User: How does this 75-residue minibinder sit on its target, a transcriptional repressor from Cyanophyceae?

Starting design: SNRQKREVRRVVRRHARDEDRQVKALVEFAREYLDDDPFNVEELLEDLEAYIRDMGFRLNRDVRRLLRDLRRIAQ

Target, possibly one domain of the protein: MNAKLTRNQRQVYEALKAAKQELTAQELHQQLRGATQKIGLSTVYRTLKVLQIQGKVQARTRCNGEAVYQLTQTEHHHLTCLNCGYSVPVNSCPVKALEQELAESQQFQIYYHTLEFFGVCSSCANQLGLLAFRCKI

Here is the predicted structure of the unmutated complex.
Amino acid sequence: MNAKLTRNQRQVYEALKAAKQELTAQELHQQLRGATQKIGLSTVYRTLKVLQIQGKVQARTRCNGEAVYQLTQTEHHHLTCLNCGYSVPVNSCPVKALEQELAESQQFQIYYHTLEFFGVCSSCANQLGLLAFRCKI
Amino acid sequence: SNRQKREVRRVVRRHARDEDRQVKALVEFAREYLDDDPFNVEELLEDLEAYIRDMGFRLNRDVRRLLRDLRRIAQ
């Protein structure tokens, strides 16, 4: 299980682990400033791509188009309010058997999946009912 | 390739004289990329485009010209 990580790969991996939340490449770069050797922003981008191919990091795109990164999780199931951004995890994976079938039939190494539901929470629905969409960051 | 790397270096040097703040950031990004081995111009373009999106940079004339010059090398 211990993958051989280069120094840069380990630095990025450990920074994401310590953050315990999604980070943009810019935020990650900023957290890595002050290391004994300064990592450039382009190196952060390149390193994230390598870690993604290795299955150690996953990315998603926010509503504003900005990519965010975190360590690969085995289950990412959320219900999210489009108005305020409140997000509730969905218990247990309802598609585990499907994932296994796809991995076999399509001969993929599946690292992760996401299952997200989007709507408006009752609090926001009560208070407003006005503007249709707002991506809370 | 070494040839593409030399061409990218030439493009970066040409655009480094631009006073546009966005172009300066993109040139610096590309300069760091050139220092890493192995070099792949398609990967550079993908990462530059991701950086532009992440920063919300405008695709003004100077940025479009830089990208056009780099895309020619990738062909």

Expert: The binder's second and third helices lie against the target helix spanning Leu41 to Lys49. Binder Phe29, Asp47, Ala50, Tyr51 and Asp54 gather around target Tyr45, while binder Glu32 meets the start of that helix. Acidic binder side chains also pair with target Arg46 and Lys49. Every structure and binding outcome here comes from computation, not experiment.

User: What does P38W do?

Expert: Binder Pro38 sits in a loop and only grazes target Arg46. With tryptophan there, predicted binding is about the same, so the starting sequence remains the working design. The new ring rests against Arg46, but binder Asp36 loses its hydrogen bond to target Thr43, and the changes may offset each other.

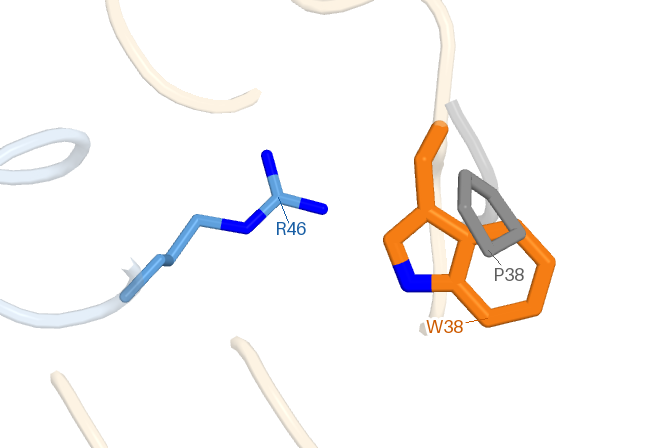
P38W beside target Arg46, with the old side chain in gray, the new one in orange and the target in blue. Only one of the repeated predictions is pictured each time, with dashes for its possible hydrogen bonds; the text goes by what most predictions agree on, which may be fewer bonds.

User: What about A50Q?

Expert: Ala50, on the binder's third helix, touches target Tyr45. The edit brings a large predicted gain, and this variant becomes the working design. Gln50 keeps the Tyr45 contact, reaches target Ala67 and hydrogen-bonds to the backbone of target Gly65. Elsewhere, binder Glu32 settles against target Ser42, and binder Asp36 loses its bond to target Thr43. Glutamine probably helps by spanning the gap to a target strand that alanine cannot reach.

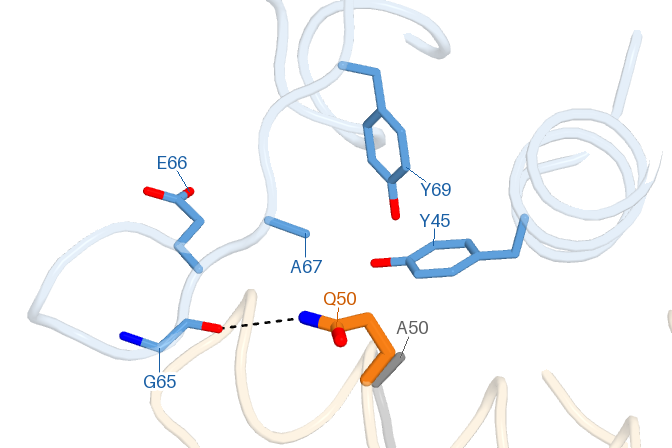
A50Q with target Tyr45, Gly65 and Ala67.

User: How does D36A fare?

Expert: In the binder's loop, Asp36 lies against target Arg46 and forms a salt bridge with it. The variant ranks higher, so the edit joins the working design. Ala36 still touches Arg46, and binder Glu43 now does too, though the backbone of binder Pro38 loses its hydrogen bond to that arginine. Binder Glu32 gains a hydrogen bond to target Thr43. Perhaps the salt bridge does not repay the cost of drawing aspartate partly out of water.

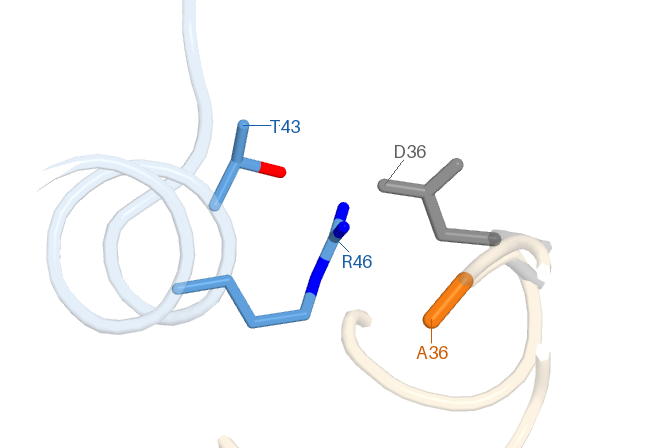
D36A with target Thr43 and Arg46.

User: And reversing a charge with E42R?

Expert: Binder Glu42, on the third helix, has no lasting contact with the target. The ranking is essentially unchanged, and the edit is not kept. Arginine finds no regular partner either, which likely explains the indifference to charge, although some contacts shift elsewhere.

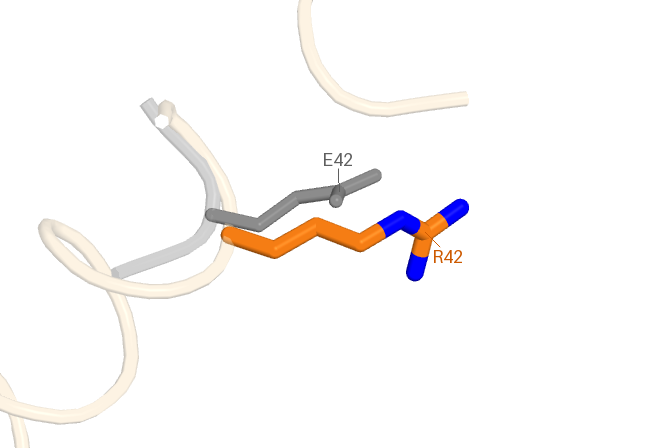
E42R, with no target residue near enough to be drawn.

User: What happens with D54M?

Expert: From the binder's third helix, Asp54 hydrogen-bonds to target Tyr45 and the backbone of target Ala67. Predicted binding is far weaker with methionine, so Asp54 stays. The variant cannot be placed reliably on the target. Methionine has no carboxylate to accept those bonds, which suggests that they help anchor the binder.

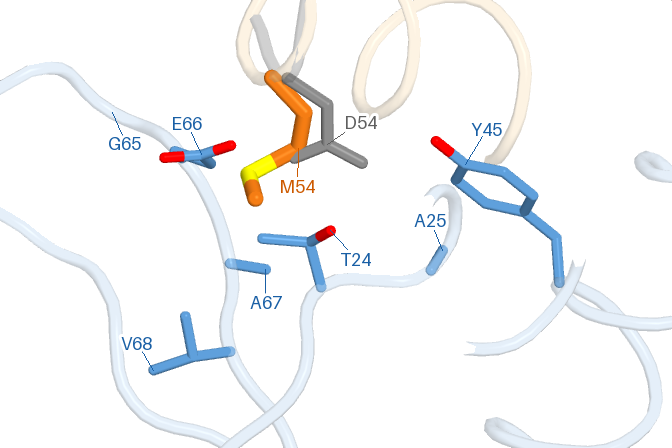
D54M laid onto the earlier design's pose, near target Tyr45 and Ala67.

User: Where does E32D come out?

Expert: Glu32, on the binder's second helix, touches target Gly40 and Ser42 and hydrogen-bonds to the backbones and side chains of target Ser42 and Thr43. The variant ranks about level with the working design, which keeps glutamate. Asp32 retains all of this except the bond to the Thr43 side chain. Backbone NH groups are exposed at the start of a helix, and either acid seems able to cap them.

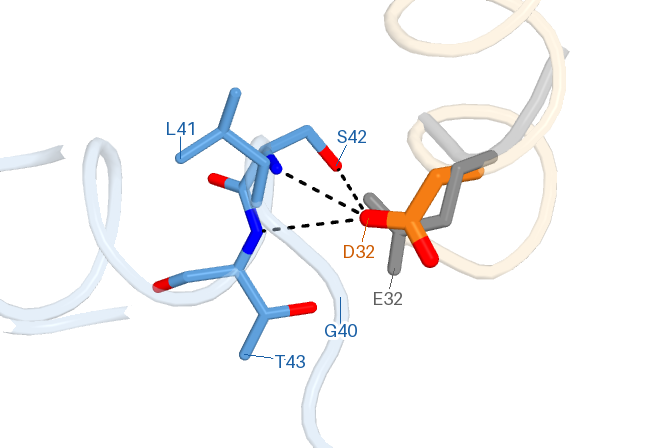
E32D with target Gly40, Leu41, Ser42 and Thr43.

User: What about the opposite exchange, D47E?

Expert: Asp47, on the binder's third helix, rests on target Tyr45 and forms a salt bridge with target Lys49. The result is a large predicted loss, and the edit is dropped. No dependable bound arrangement emerges, so contacts cannot explain why such a modest change costs so much. The longer side chain might put its charge in an unfavorable spot.

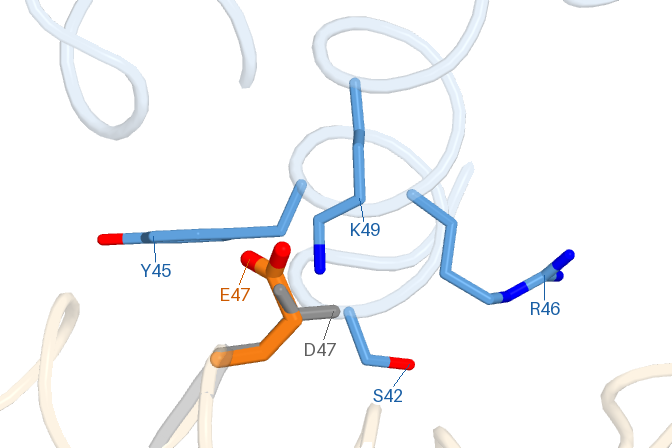
D47E overlaid on the earlier design's pose, with target Tyr45, Arg46 and Lys49.

User: How does E32Y compare?

Expert: Binder Glu32 caps the target helix at Ser42 and Thr43. Tyrosine ranks far lower and is not adopted. The binder's placement becomes uncertain, plausibly because a bulky, neutral ring cannot reproduce a carboxylate's hydrogen bonds there.

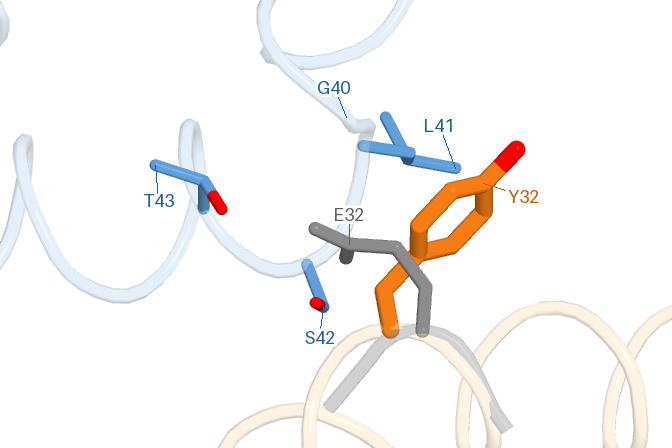
E32Y set onto the earlier design's pose, beside target Gly40 through Thr43.

User: What does Y33F change?

Expert: Tyr33, on the binder's second helix, contacts target Ser42 and Arg46, and its backbone hydrogen-bonds to Ser42. Predicted binding holds steady, and the working design retains tyrosine. Phe33 touches the same residues, though the backbone bond disappears, as does the bond from binder Glu32 to target Thr43. The ring appears to be enough without its hydroxyl.

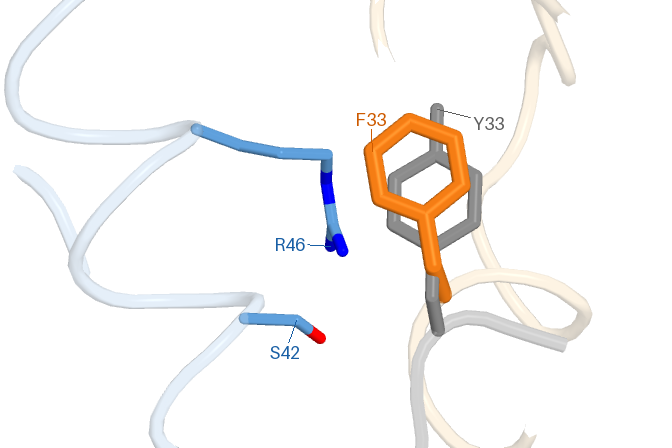
Y33F with target Ser42 and Arg46.

User: And Q50N?

Expert: Binder Gln50 lies against target Tyr45 and Ala67 and bonds to the backbone of target Gly65. Asparagine makes predicted binding much weaker, so glutamine stays. The variant has no well-defined position on the target. Its amide sits on a chain one carbon shorter and probably falls short of the strand.

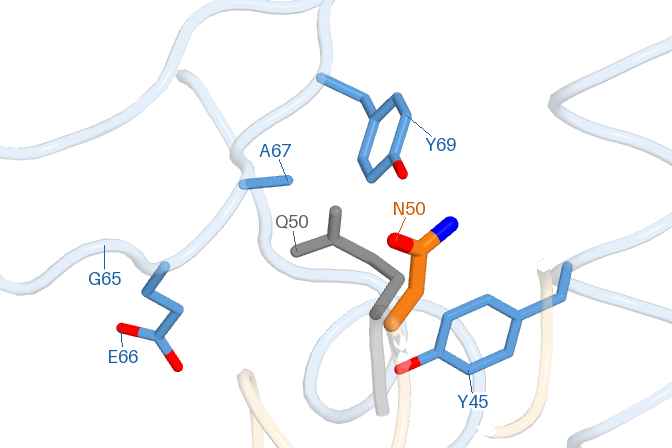
Q50N with target Tyr45, Gly65 and Ala67.

User: What comes of E32P?

Expert: This replaces the binder glutamate that bonds to target Ser42 and Thr43. A large predicted loss follows, and the edit is set aside. No trustworthy complex is modelled. Proline cannot supply those side-chain hydrogen bonds, and it may also distort the binder's second helix.

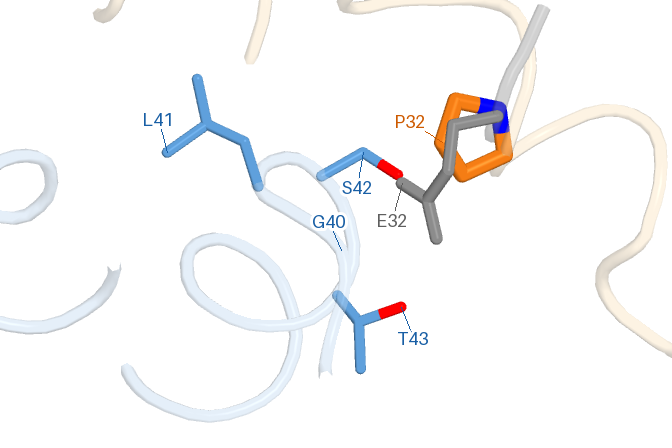
E32P laid onto the earlier design's pose, near target Gly40 through Thr43.

User: How about Q50E?

Expert: Binder Gln50 reaches past target Tyr45 and Ala67 to the Gly65 backbone. The glutamate variant ranks far lower, leaving the working design as it is. How it would dock is unclear. Glutamate has the same reach, but its charged side chain cannot donate a hydrogen bond to a backbone carbonyl. Together with asparagine, this suggests that the position needs both length and a donor.

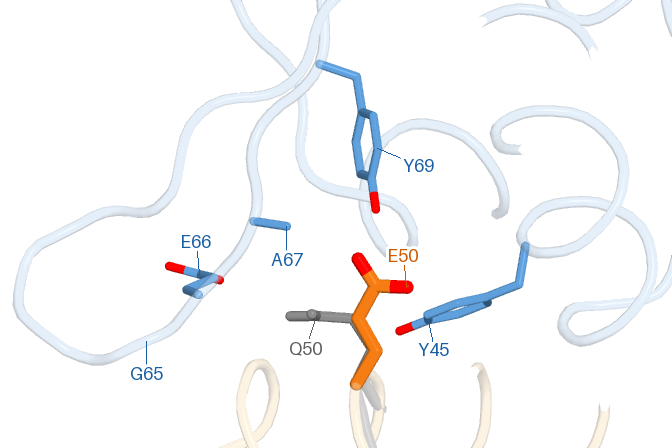
Q50E overlaid on the earlier design's pose, with target Tyr45, Gly65, Glu66 and Ala67.

User: What is the effect of E32R?

Expert: Binder Glu32 sits by target Gly40 and bonds to target Ser42 and Thr43. With arginine, predicted binding is far weaker, and the edit is discarded. The binder takes up no convincing position. The start of a helix generally favors negative charge, so a long, positive side chain is probably mismatched. Of the replacements here, only aspartate holds the ranking.

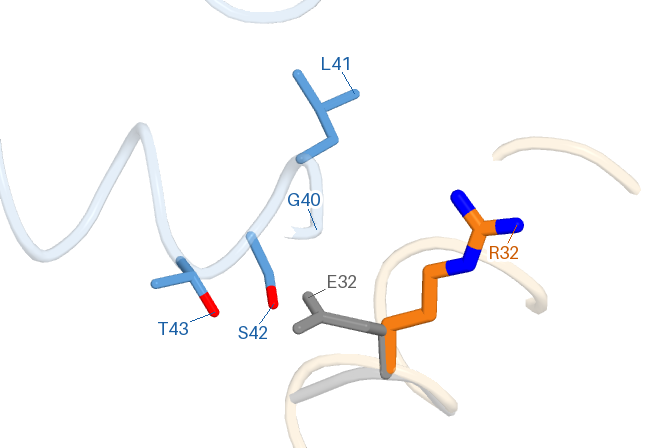
E32R set onto the earlier design's pose, beside target Gly40 through Thr43.

User: What happens with F29Q?

Expert: Phe29, on the binder's second helix, nestles against target Leu41, Ser42 and Tyr45. Glutamine causes a large predicted loss, so phenylalanine remains. The modelled complex is too uncertain to show new contacts. A flexible, polar amide is likely a poor substitute for a ring on this mostly nonpolar patch.

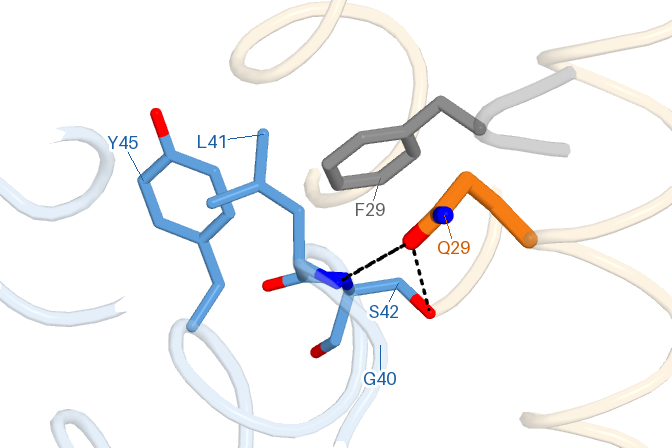
F29Q with target Gly40, Leu41, Ser42 and Tyr45.

User: And F29S?

Expert: This removes the same binder ring from target Leu41, Ser42 and Tyr45. The variant also ranks far lower and is not carried forward. Again there is no reliable placement. Since both a small and a longer polar residue lose, hydrophobic bulk seems to matter here.

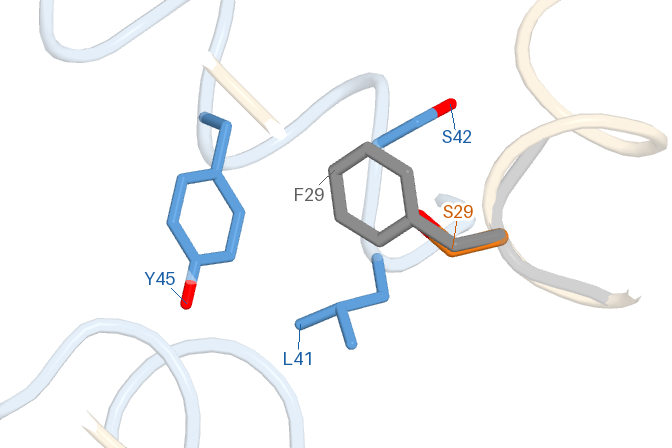
F29S laid onto the earlier design's pose, with target Leu41, Ser42 and Tyr45.

User: Where does A36L rank?

Expert: Ala36, in the binder's loop, touches target Arg46. Leucine makes no appreciable difference to predicted binding, and alanine is kept. Leu36 contacts target Thr43 as well as Arg46, and binder Tyr33, Glu46 and Asp47 gain interactions with that arginine. However, binder Glu32, Asp47 and Gln50 lose their polar links to target Thr43, Lys49 and Gly65, respectively. The gains and losses may cancel.

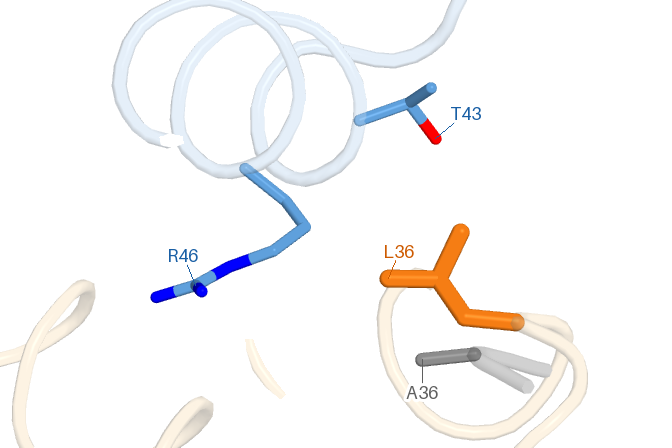
A36L with target Thr43 and Arg46.

User: What does D47F do?

Expert: Binder Asp47 touches target Tyr45 and pairs with the charge of target Lys49. Predicted binding is stronger with phenylalanine, and the edit enters the working design. Phe47 gives up the salt bridge but lies against target Tyr45, Arg46 and Lys49, while binder Tyr33 and Glu43 lose contact with Arg46. The ring probably suits the tyrosine and the long hydrocarbon stems of the basic residues. Size alone therefore seems unlikely to explain the loss with glutamate here.

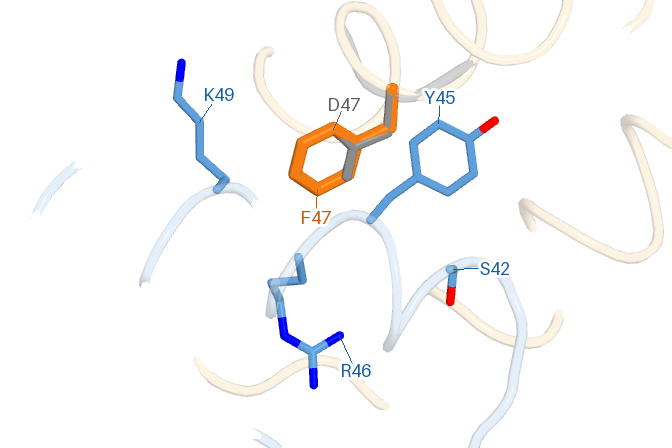
D47F with target Ser42, Tyr45, Arg46 and Lys49.

User: Which design is best overall?

Expert: The one carrying A50Q, D36A and D47F. It ranks far higher than the start, and its interface is predicted with confidence.

Final design: SNRQKREVRRVVRRHARDEDRQVKALVEFAREYLDADPFNVEELLEFLEQYIRDMGFRLNRDVRRLLRDLRRIAQ

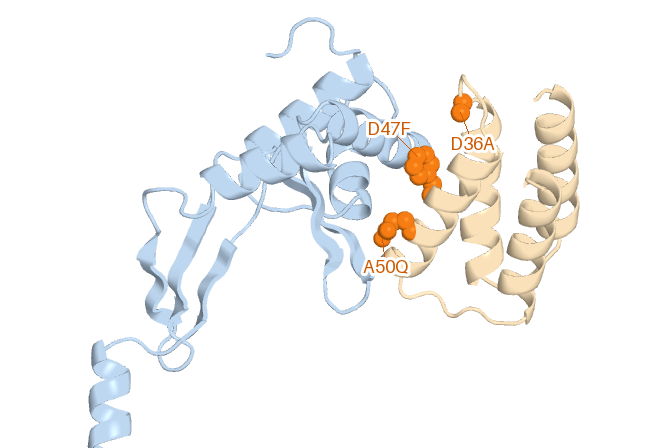
The final complex, with the target in pale blue, the binder in pale orange and the side chains changed by D36A, D47F and A50Q as orange spheres.

User: So what does this target want from a binder?

Expert: The predictions favor aromatic packing around target Tyr45, flanked by well-placed hydrogen bonds. Binder Phe29 and Phe47 supply that packing, along with Tyr51, which no variant tests. On one side, an acid at binder position 32, glutamate or aspartate, caps the target helix. On the other, binder Gln50 and Asp54 bond to the target backbone at Gly65 and Ala67.

Binder position 36 does well with nonpolar alanine or leucine, and positions 33, 38 and 42 tolerate the single replacement tried at each. Salt bridges are not automatically worth keeping, since the edits carried forward at binder positions 36 and 47 both remove one.

On the binder, the predictions argue against polar residues at 29, tyrosine, proline or arginine at 32, glutamate at 47, a shorter amide or an acid at 50, and methionine in place of Asp54.